Side-chain changes at a nanobody interface with a Flavobacteriales cytochrome c

The target, a cytochrome c from Flavobacteriales, had the sequence: MKKHLTRKNIVRALLVLFILAQFKTIDKTPRDTRPENDLLVMSNAPEDVRTLLKAACYDCHSNSTNYPWYSNIAPVSWWIKRHSRRGAFKINYSEWSSYDEAEIITKKKKSAEFIKKGWMPIGSYKLMHPEARLTDEQRETLANWFLAVPLH

The starting binder, a 124-residue nanobody, had the sequence: EVQLVESGGGLVRAGGSLRLSCAASLRLTSLSYSIMGWFRQDPGKEREFVAAIEWGDGITSYPDSVKGRFTISKDNARNAVYLQMNNLKPEDTAVYYCAVSAGSSDSPRHYLYWGQGTQVTVSS

Structure prediction before any mutation:
Amino acid sequence: MKKHLTRKNIVRALLVLFILAQFKTIDKTPRDTRPENDLLVMSNAPEDVRTLLKAACYDCHSNSTNYPWYSNIAPVSWWIKRHSRRGAFKINYSEWSSYDEAEIITKKKKSAEFIKKGWMPIGSYKLMHPEARLTDEQRETLANWFLAVPLH
Amino acid sequence: EVQLVESGGGLVRAGGSLRLSCAASLRLTSLSYSIMGWFRQDPGKEREFVAAIEWGDGITSYPDSVKGRFTISKDNARNAVYLQMNNLKPEDTAVYYCAVSAGSSDSPRHYLYWGQGTQVTVSS
């Protein structure tokens, strides 16, 4: 039994796999974005904080994900959807009104910690979103703001 | 009203495996419910999040305590979810509950309907 892994056959196989992958699309249907449930509205956040949070956090931690054009192309589309939904599962700023005091204490402290330590936004997100590349001063501003977020 | 029925619990030695099942009385896609989850509870303690699956996209979430050992899956035709538990440890001993939620959360207070529970016991 002879196996031939020519460059031409490898390219053909990759093209077939890429074409087949496009049939597995993602669901972009928006979830509830009512402003009375949203962190930025409920906290009456100042404009500089709103701008930074929307640029750095809301695509993966809200119901208001902005899907870029490449979100239509697998496998990038699958990666975007997975990270957006798993991020929102951990903390969803569009569902802030649903959290009780204990949850708010934990979530605001973790938000401040991850921002200040540079763990968020993640590197792959920053690669595609220059506006999410926060300076150390901007990180400190956001972290301090999160620690001051009021309880319900 | 949704009724949830868990099955598949039992006694197993440490390192063993079990597969839990949860069947829903109503088709979940015809309701506004979007997430099905598994929780567990020791007597006198709060219910602990174990796994969740989004019914539409099949996206799963796990806490670190079970990640890599437990797998949640769904069967749309049978209106059911499953929890495959591998490499079981004595600390996994608990009553396991199936639940549904309309929103994203690892907190039991956000789940609307709960099953009766199934006992899982892991002996050393």

The site included target R85, R86, F89, S98 and E103 in helices, and R31 and D100 in loops. Binder I35 in CDR1, F49 in the framework and A52 in CDR2 lay against F89, while CDR2 faced the arginines and CDR3 reached the acidic residues. Numbering is sequential along each chain. All structures and binding changes were computed by a predictive model rather than measured. Each step was compared with the parent sequence, the best design up to that point.

The first step changed D to H at position 57, T to Y at 60 and R to N at 109, and the predicted effect on binding was strongly unfavorable. No reliable pose emerged. Binder D57 had paired with target K81, and R109 with target D100 and E103, so lost charge pairing was a plausible cause.

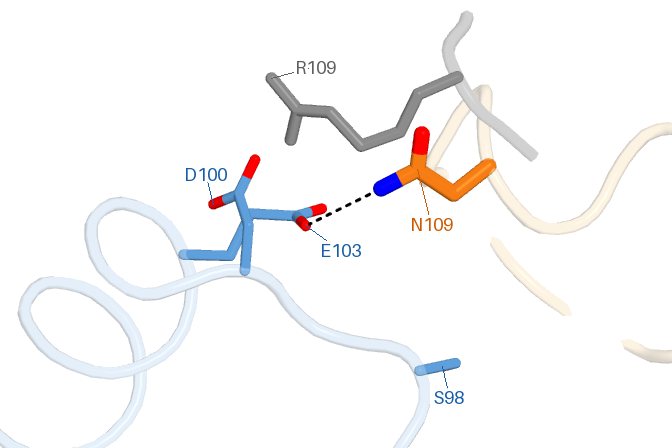
R to N at position 109 near target S98, D100 and E103, with the old side chain gray, the new one orange and target residues blue. Each close-up shows one of several predicted models, with close polar atoms joined by dashes; some don't hold up in repeat predictions, and the text doesn't count them.

Predicted affinity after changing S to Y at position 105 and D to G at 106 was far lower. Both CDR3 residues had bordered target F89, the serine only marginally. The variant could not be placed confidently, leaving the cause unresolved.

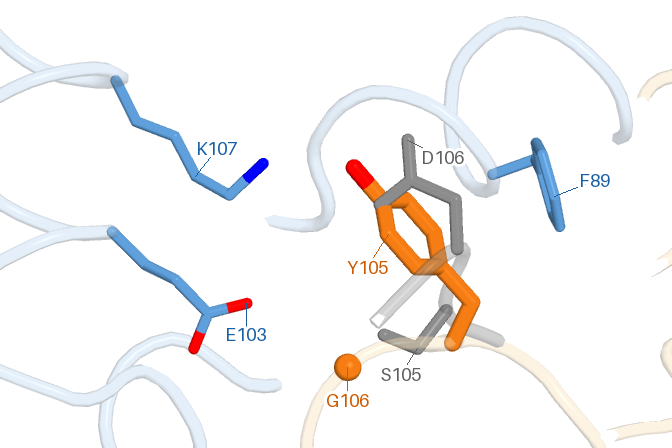
S to Y at position 105 and D to G at 106, with target F89, E103 and K107.

With S to N at position 104 alone, modelled association was disfavored relative to the parent sequence. The serine had hydrogen-bonded to target R85 and rested on F89. Asparagine may have fitted this arrangement poorly, although no dependable pose showed how.

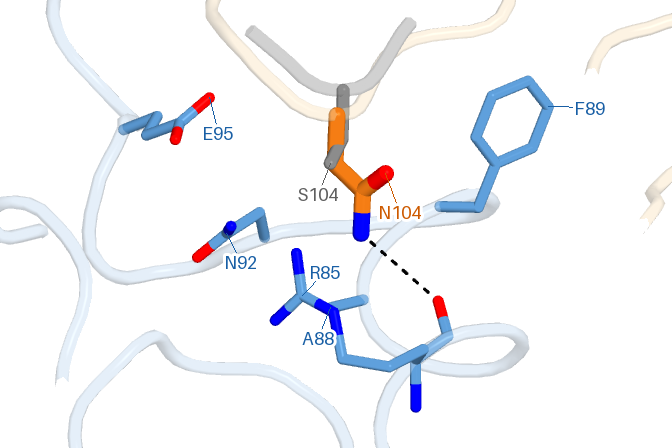
S to N at position 104, with target R85, F89, N92 and E95.

Changing S to N at position 61, H to F at 110 and Y to V at 111 weakened predicted binding. The pose became uncertain. Phenylalanine could not reproduce the hydrogen bond from binder H110 to target E103, though the other changes, both near target F89, may also have mattered.

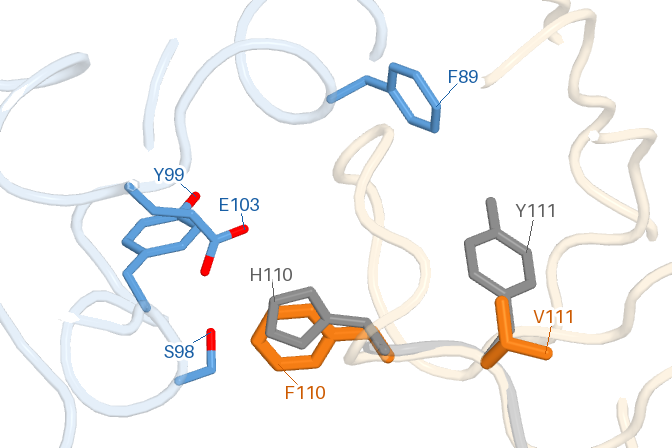
H to F at position 110 and Y to V at 111, overlaid on the earlier pose, with target F89, S98 and E103.

Together, E to W at position 54, D to G at 106 and H to R at 110 helped predicted binding, and this variant became the parent sequence. Tryptophan gave up the glutamate's salt bridges to target R31 and R85 but packed against R85 and F89, as suits a broad aromatic ring. Binder D57 now paired with R85 instead. G106 formed a backbone-to-backbone hydrogen bond with target F89, and R110 a salt bridge with target E95. Binder S104 left R85 and F89 to bond with E95 through its backbone. Since glycine had also appeared in an unsuccessful pair, its value probably depended on its neighbors.

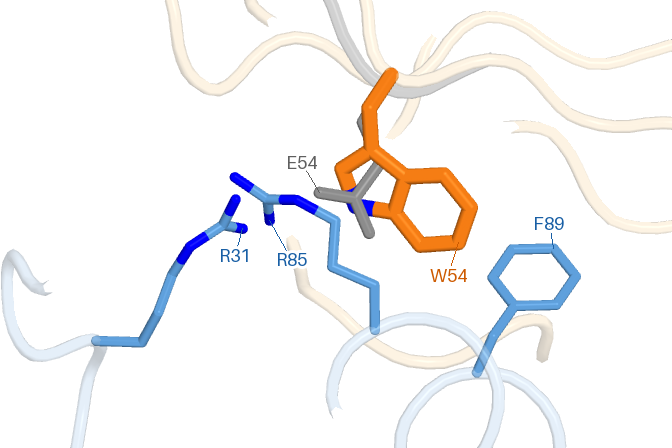
E to W at position 54, with target R31, R85 and F89.

The next step, D to L at position 57, S to H at 107 and R to S at 109, was judged strongly unfavorable for predicted binding. No trustworthy pose remained. The changes removed the carboxylate paired with target R85, the hydroxyl bonded to target E103 and the long side chain lying along target S98 and D100.

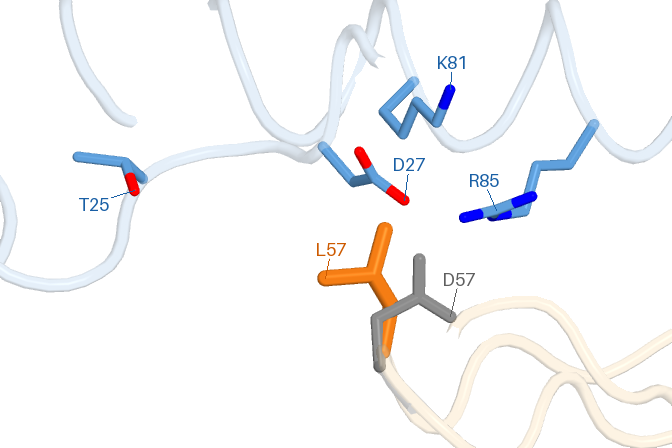
D to L at position 57, overlaid on the earlier pose, with target D27, K81 and R85.

After G to Y at position 106 and Y to I at 111, computed affinity fell sharply. Y106 packed on target F89, but the backbone hydrogen bond disappeared, and binder S105 lost its backbone bond to target E95 and its packing on Y99. I111 made no persistent contact. A bulky residue at 106 may have displaced the loop.

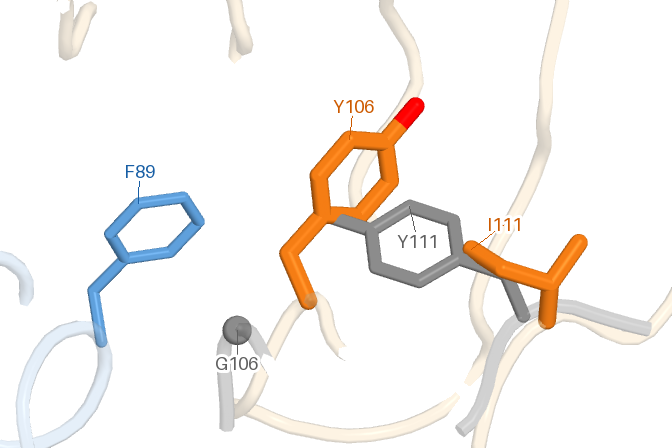
G to Y at position 106 and Y to I at 111, with target F89.

For the binder carrying S to D at position 104 and G to S at 106, predicted association was heavily disfavored. The model found no convincing pose. Aspartate would have put a negative charge near target E95, while serine may have hindered the glycine's close approach to target F89.

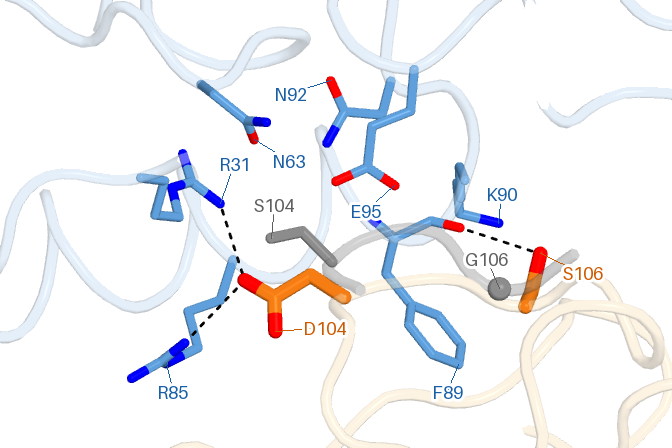
S to D at position 104 and G to S at 106, with target N63, F89 and E95.

With Y to F at position 33 and S to A at both 105 and 107, modelled binding deteriorated greatly. Each change deleted a hydroxyl, and the pose became unreliable. Binder Y33 had only grazed the target, whereas S105 and S107 had hydrogen-bonded to target E95 and E103, making the serines the likelier explanation.

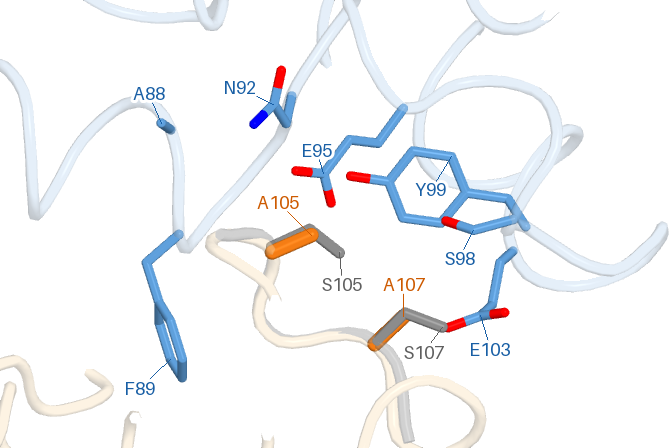
S to A at positions 105 and 107, with target E95, Y99 and E103.

On its own, S to N at position 107 hindered predicted binding. Asparagine stayed against target Y99 but bonded to S98 instead of E103, and binder S105 lost its backbone bond to E95 and its packing on Y99. Polarity alone seemed insufficient here, and the size of serine probably mattered too.

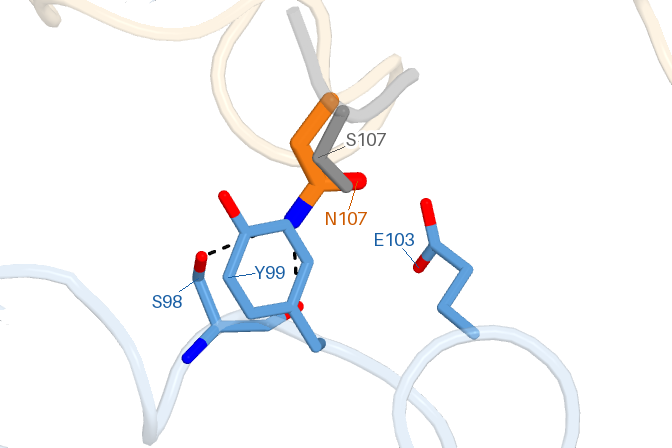
S to N at position 107, with target S98, Y99 and E103.

The single change of S to Y at position 61 was predicted to be favorable and was carried forward. Serine had scarcely reached target R86 and F89, whereas tyrosine packed against both and against K90. Its ring apparently filled unused space beside the phenylalanine and the long basic side chains.

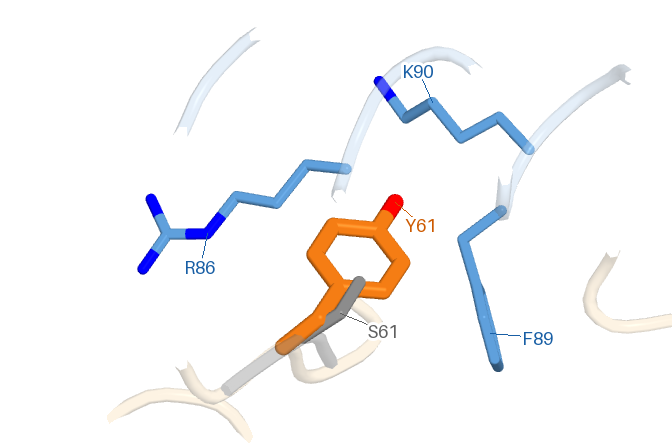
S to Y at position 61, with target R86, F89 and K90.

Expected affinity following Y to F at position 33, D to R at 57 and Y to F at 111 was much lower. Binder Y33 had by now engaged target T29 and R31, but F33 held neither. R57 lost the salt bridge to target R85 and bonded to the backbone of T25, close to the like charge of target K24. F111 remained peripheral. Charge reversal beside a basic surface probably contributed.

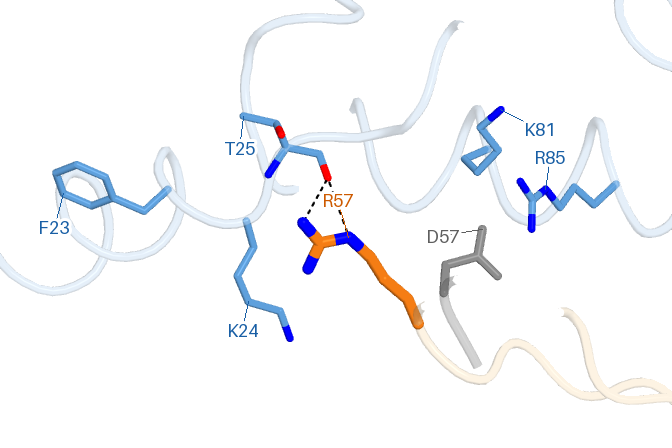
D to R at position 57, with target K24, T25 and R85.

With S to V at position 105 and R to N at 109, computed association fell far below that of the parent sequence. No pose was credible. Valine lacked the hydroxyl that had bonded to target E95, and asparagine lacked arginine's reach and charge toward target D100.

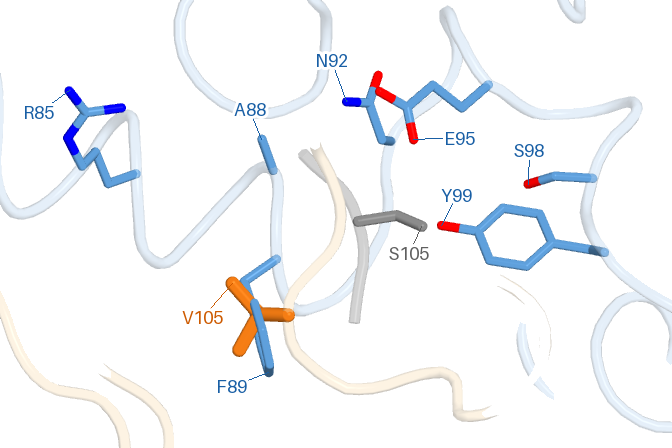
S to V at position 105, overlaid on the earlier pose, with target F89, E95 and Y99.

When L was changed to E at position 31, I to K at 35 and S to N at 104, predicted binding improved, and all were retained. Binder E31 only brushed the target, while K35 packed on target F89 as isoleucine had. N104 kept the backbone bond to target E95 and added a hydrogen bond to N63. In CDR1, S30 gained bonds to target D27 and R31 as Y33 lost its packing. Asparagine at 104 had been unfavorable earlier, so the altered CDR3 contacts may have accommodated it, or its companions may have offset a cost.

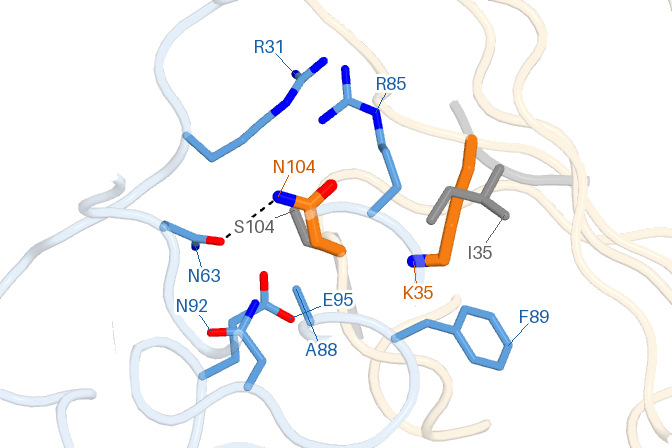
S to N at position 104 and I to K at 35, with target N63, F89 and E95.

The combination of S to Y at position 34, W to E at 54 and D to E at 57 severely hindered modelled binding. The complex could not be placed reliably. Binder S34 had lain against target R31, where tyrosine may have been too large, and glutamate at 54 lacked the ring that had covered target R85 and F89.

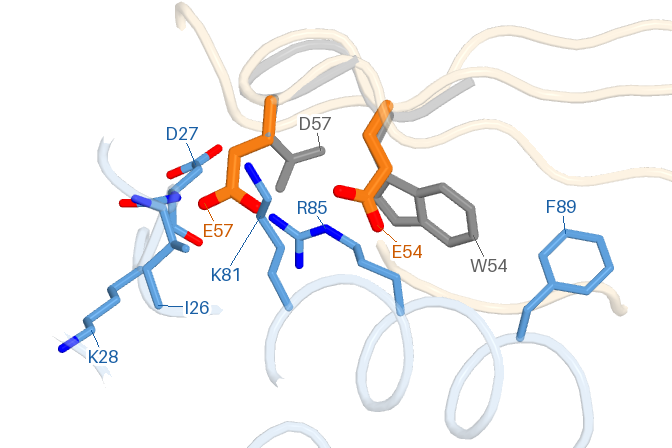
D to E at position 57 and W to E at 54, overlaid on the earlier pose, with target D27, R85 and F89.

For G to Q at position 56 and I to E at 59, the prediction was favorable, and both entered the parent sequence. Q56 packed on target D27, which glycine had hardly reached. Isoleucine had lain against target K81, R82 and R85, whereas E59 concentrated on R85 and added a salt bridge. These gains apparently outweighed the loss of binder S30's side-chain bonds to target D27 and R31.

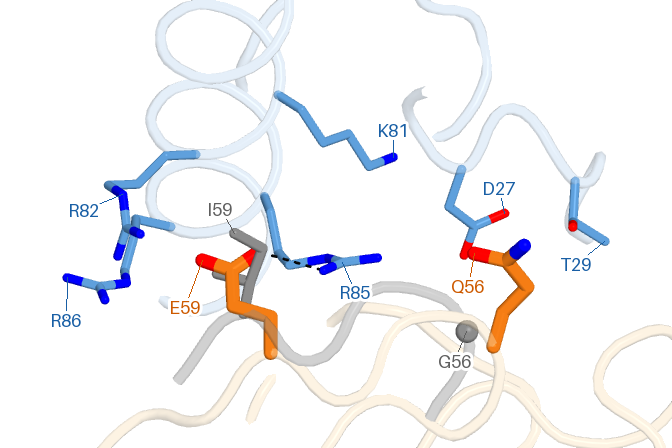
I to E at position 59 and G to Q at 56, with target D27, R82 and R85.

Predicted affinity after W to D at position 54 and R to Y at 109 was far lower. No confident model resulted. The changes removed both the aromatic cover over target R85 and F89 and the charge paired with target D100, and either loss could have been responsible.

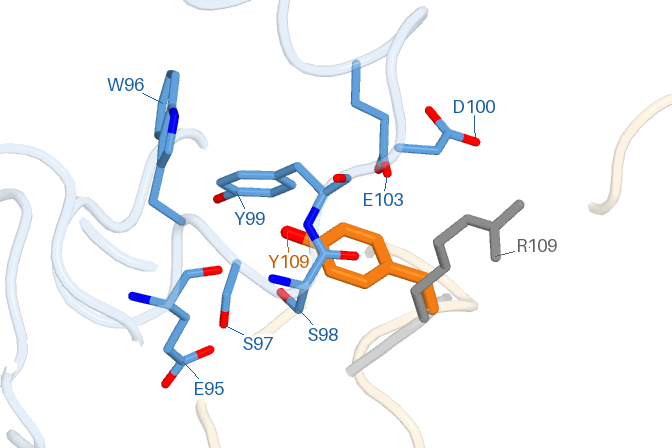
R to Y at position 109, overlaid on the earlier pose, with target S98, Y99 and D100.

The best design overall was the one that gained Q56 and E59. It had a confidently modelled interface and far better predicted binding than the starting nanobody. Its sequence was: EVQLVESGGGLVRAGGSLRLSCAASLRLTSESYSKMGWFRQDPGKEREFVAAIWWQDGETYYPDSVKGRFTISKDNARNAVYLQMNNLKPEDTAVYYCAVSAGNSGSPRRYLYWGQGTQVTVSS

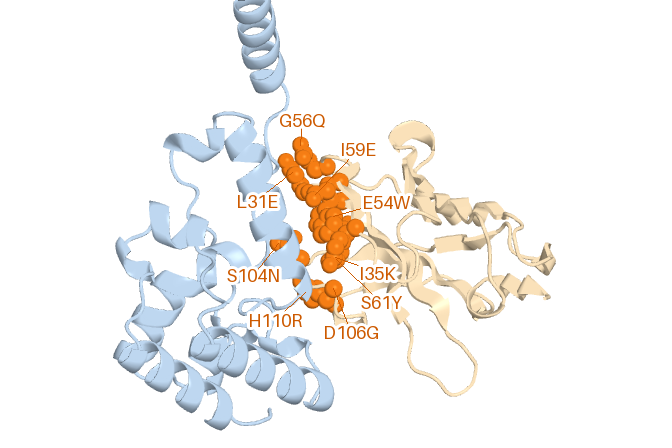
The final complex, with the target pale blue, the binder pale orange and side chains differing from the start as orange spheres.

The predictions favored a binder that enclosed target F89, with aromatic residues at 54 and 61, supporting packing from 35, 49 and 52, and glycine at 106 allowing backbone contact. They favored acidic D57 and E59 beside target R85. Toward the target's acidic patch, they favored small hydroxyl side chains at 105 and 107, bonded to E95 and E103, and arginines at 109 and 110, paired with D100 and E95. The choice at 104 appeared to depend on context.

The changes to avoid, by these predictions, were replacing D57, R109 or either of those serines, giving G106 a side chain, and exchanging W54 for an acid. Most of this evidence came from combined changes, and only the benefit of Y61 and the costs of N107 and, in the starting binder, N104 were isolated.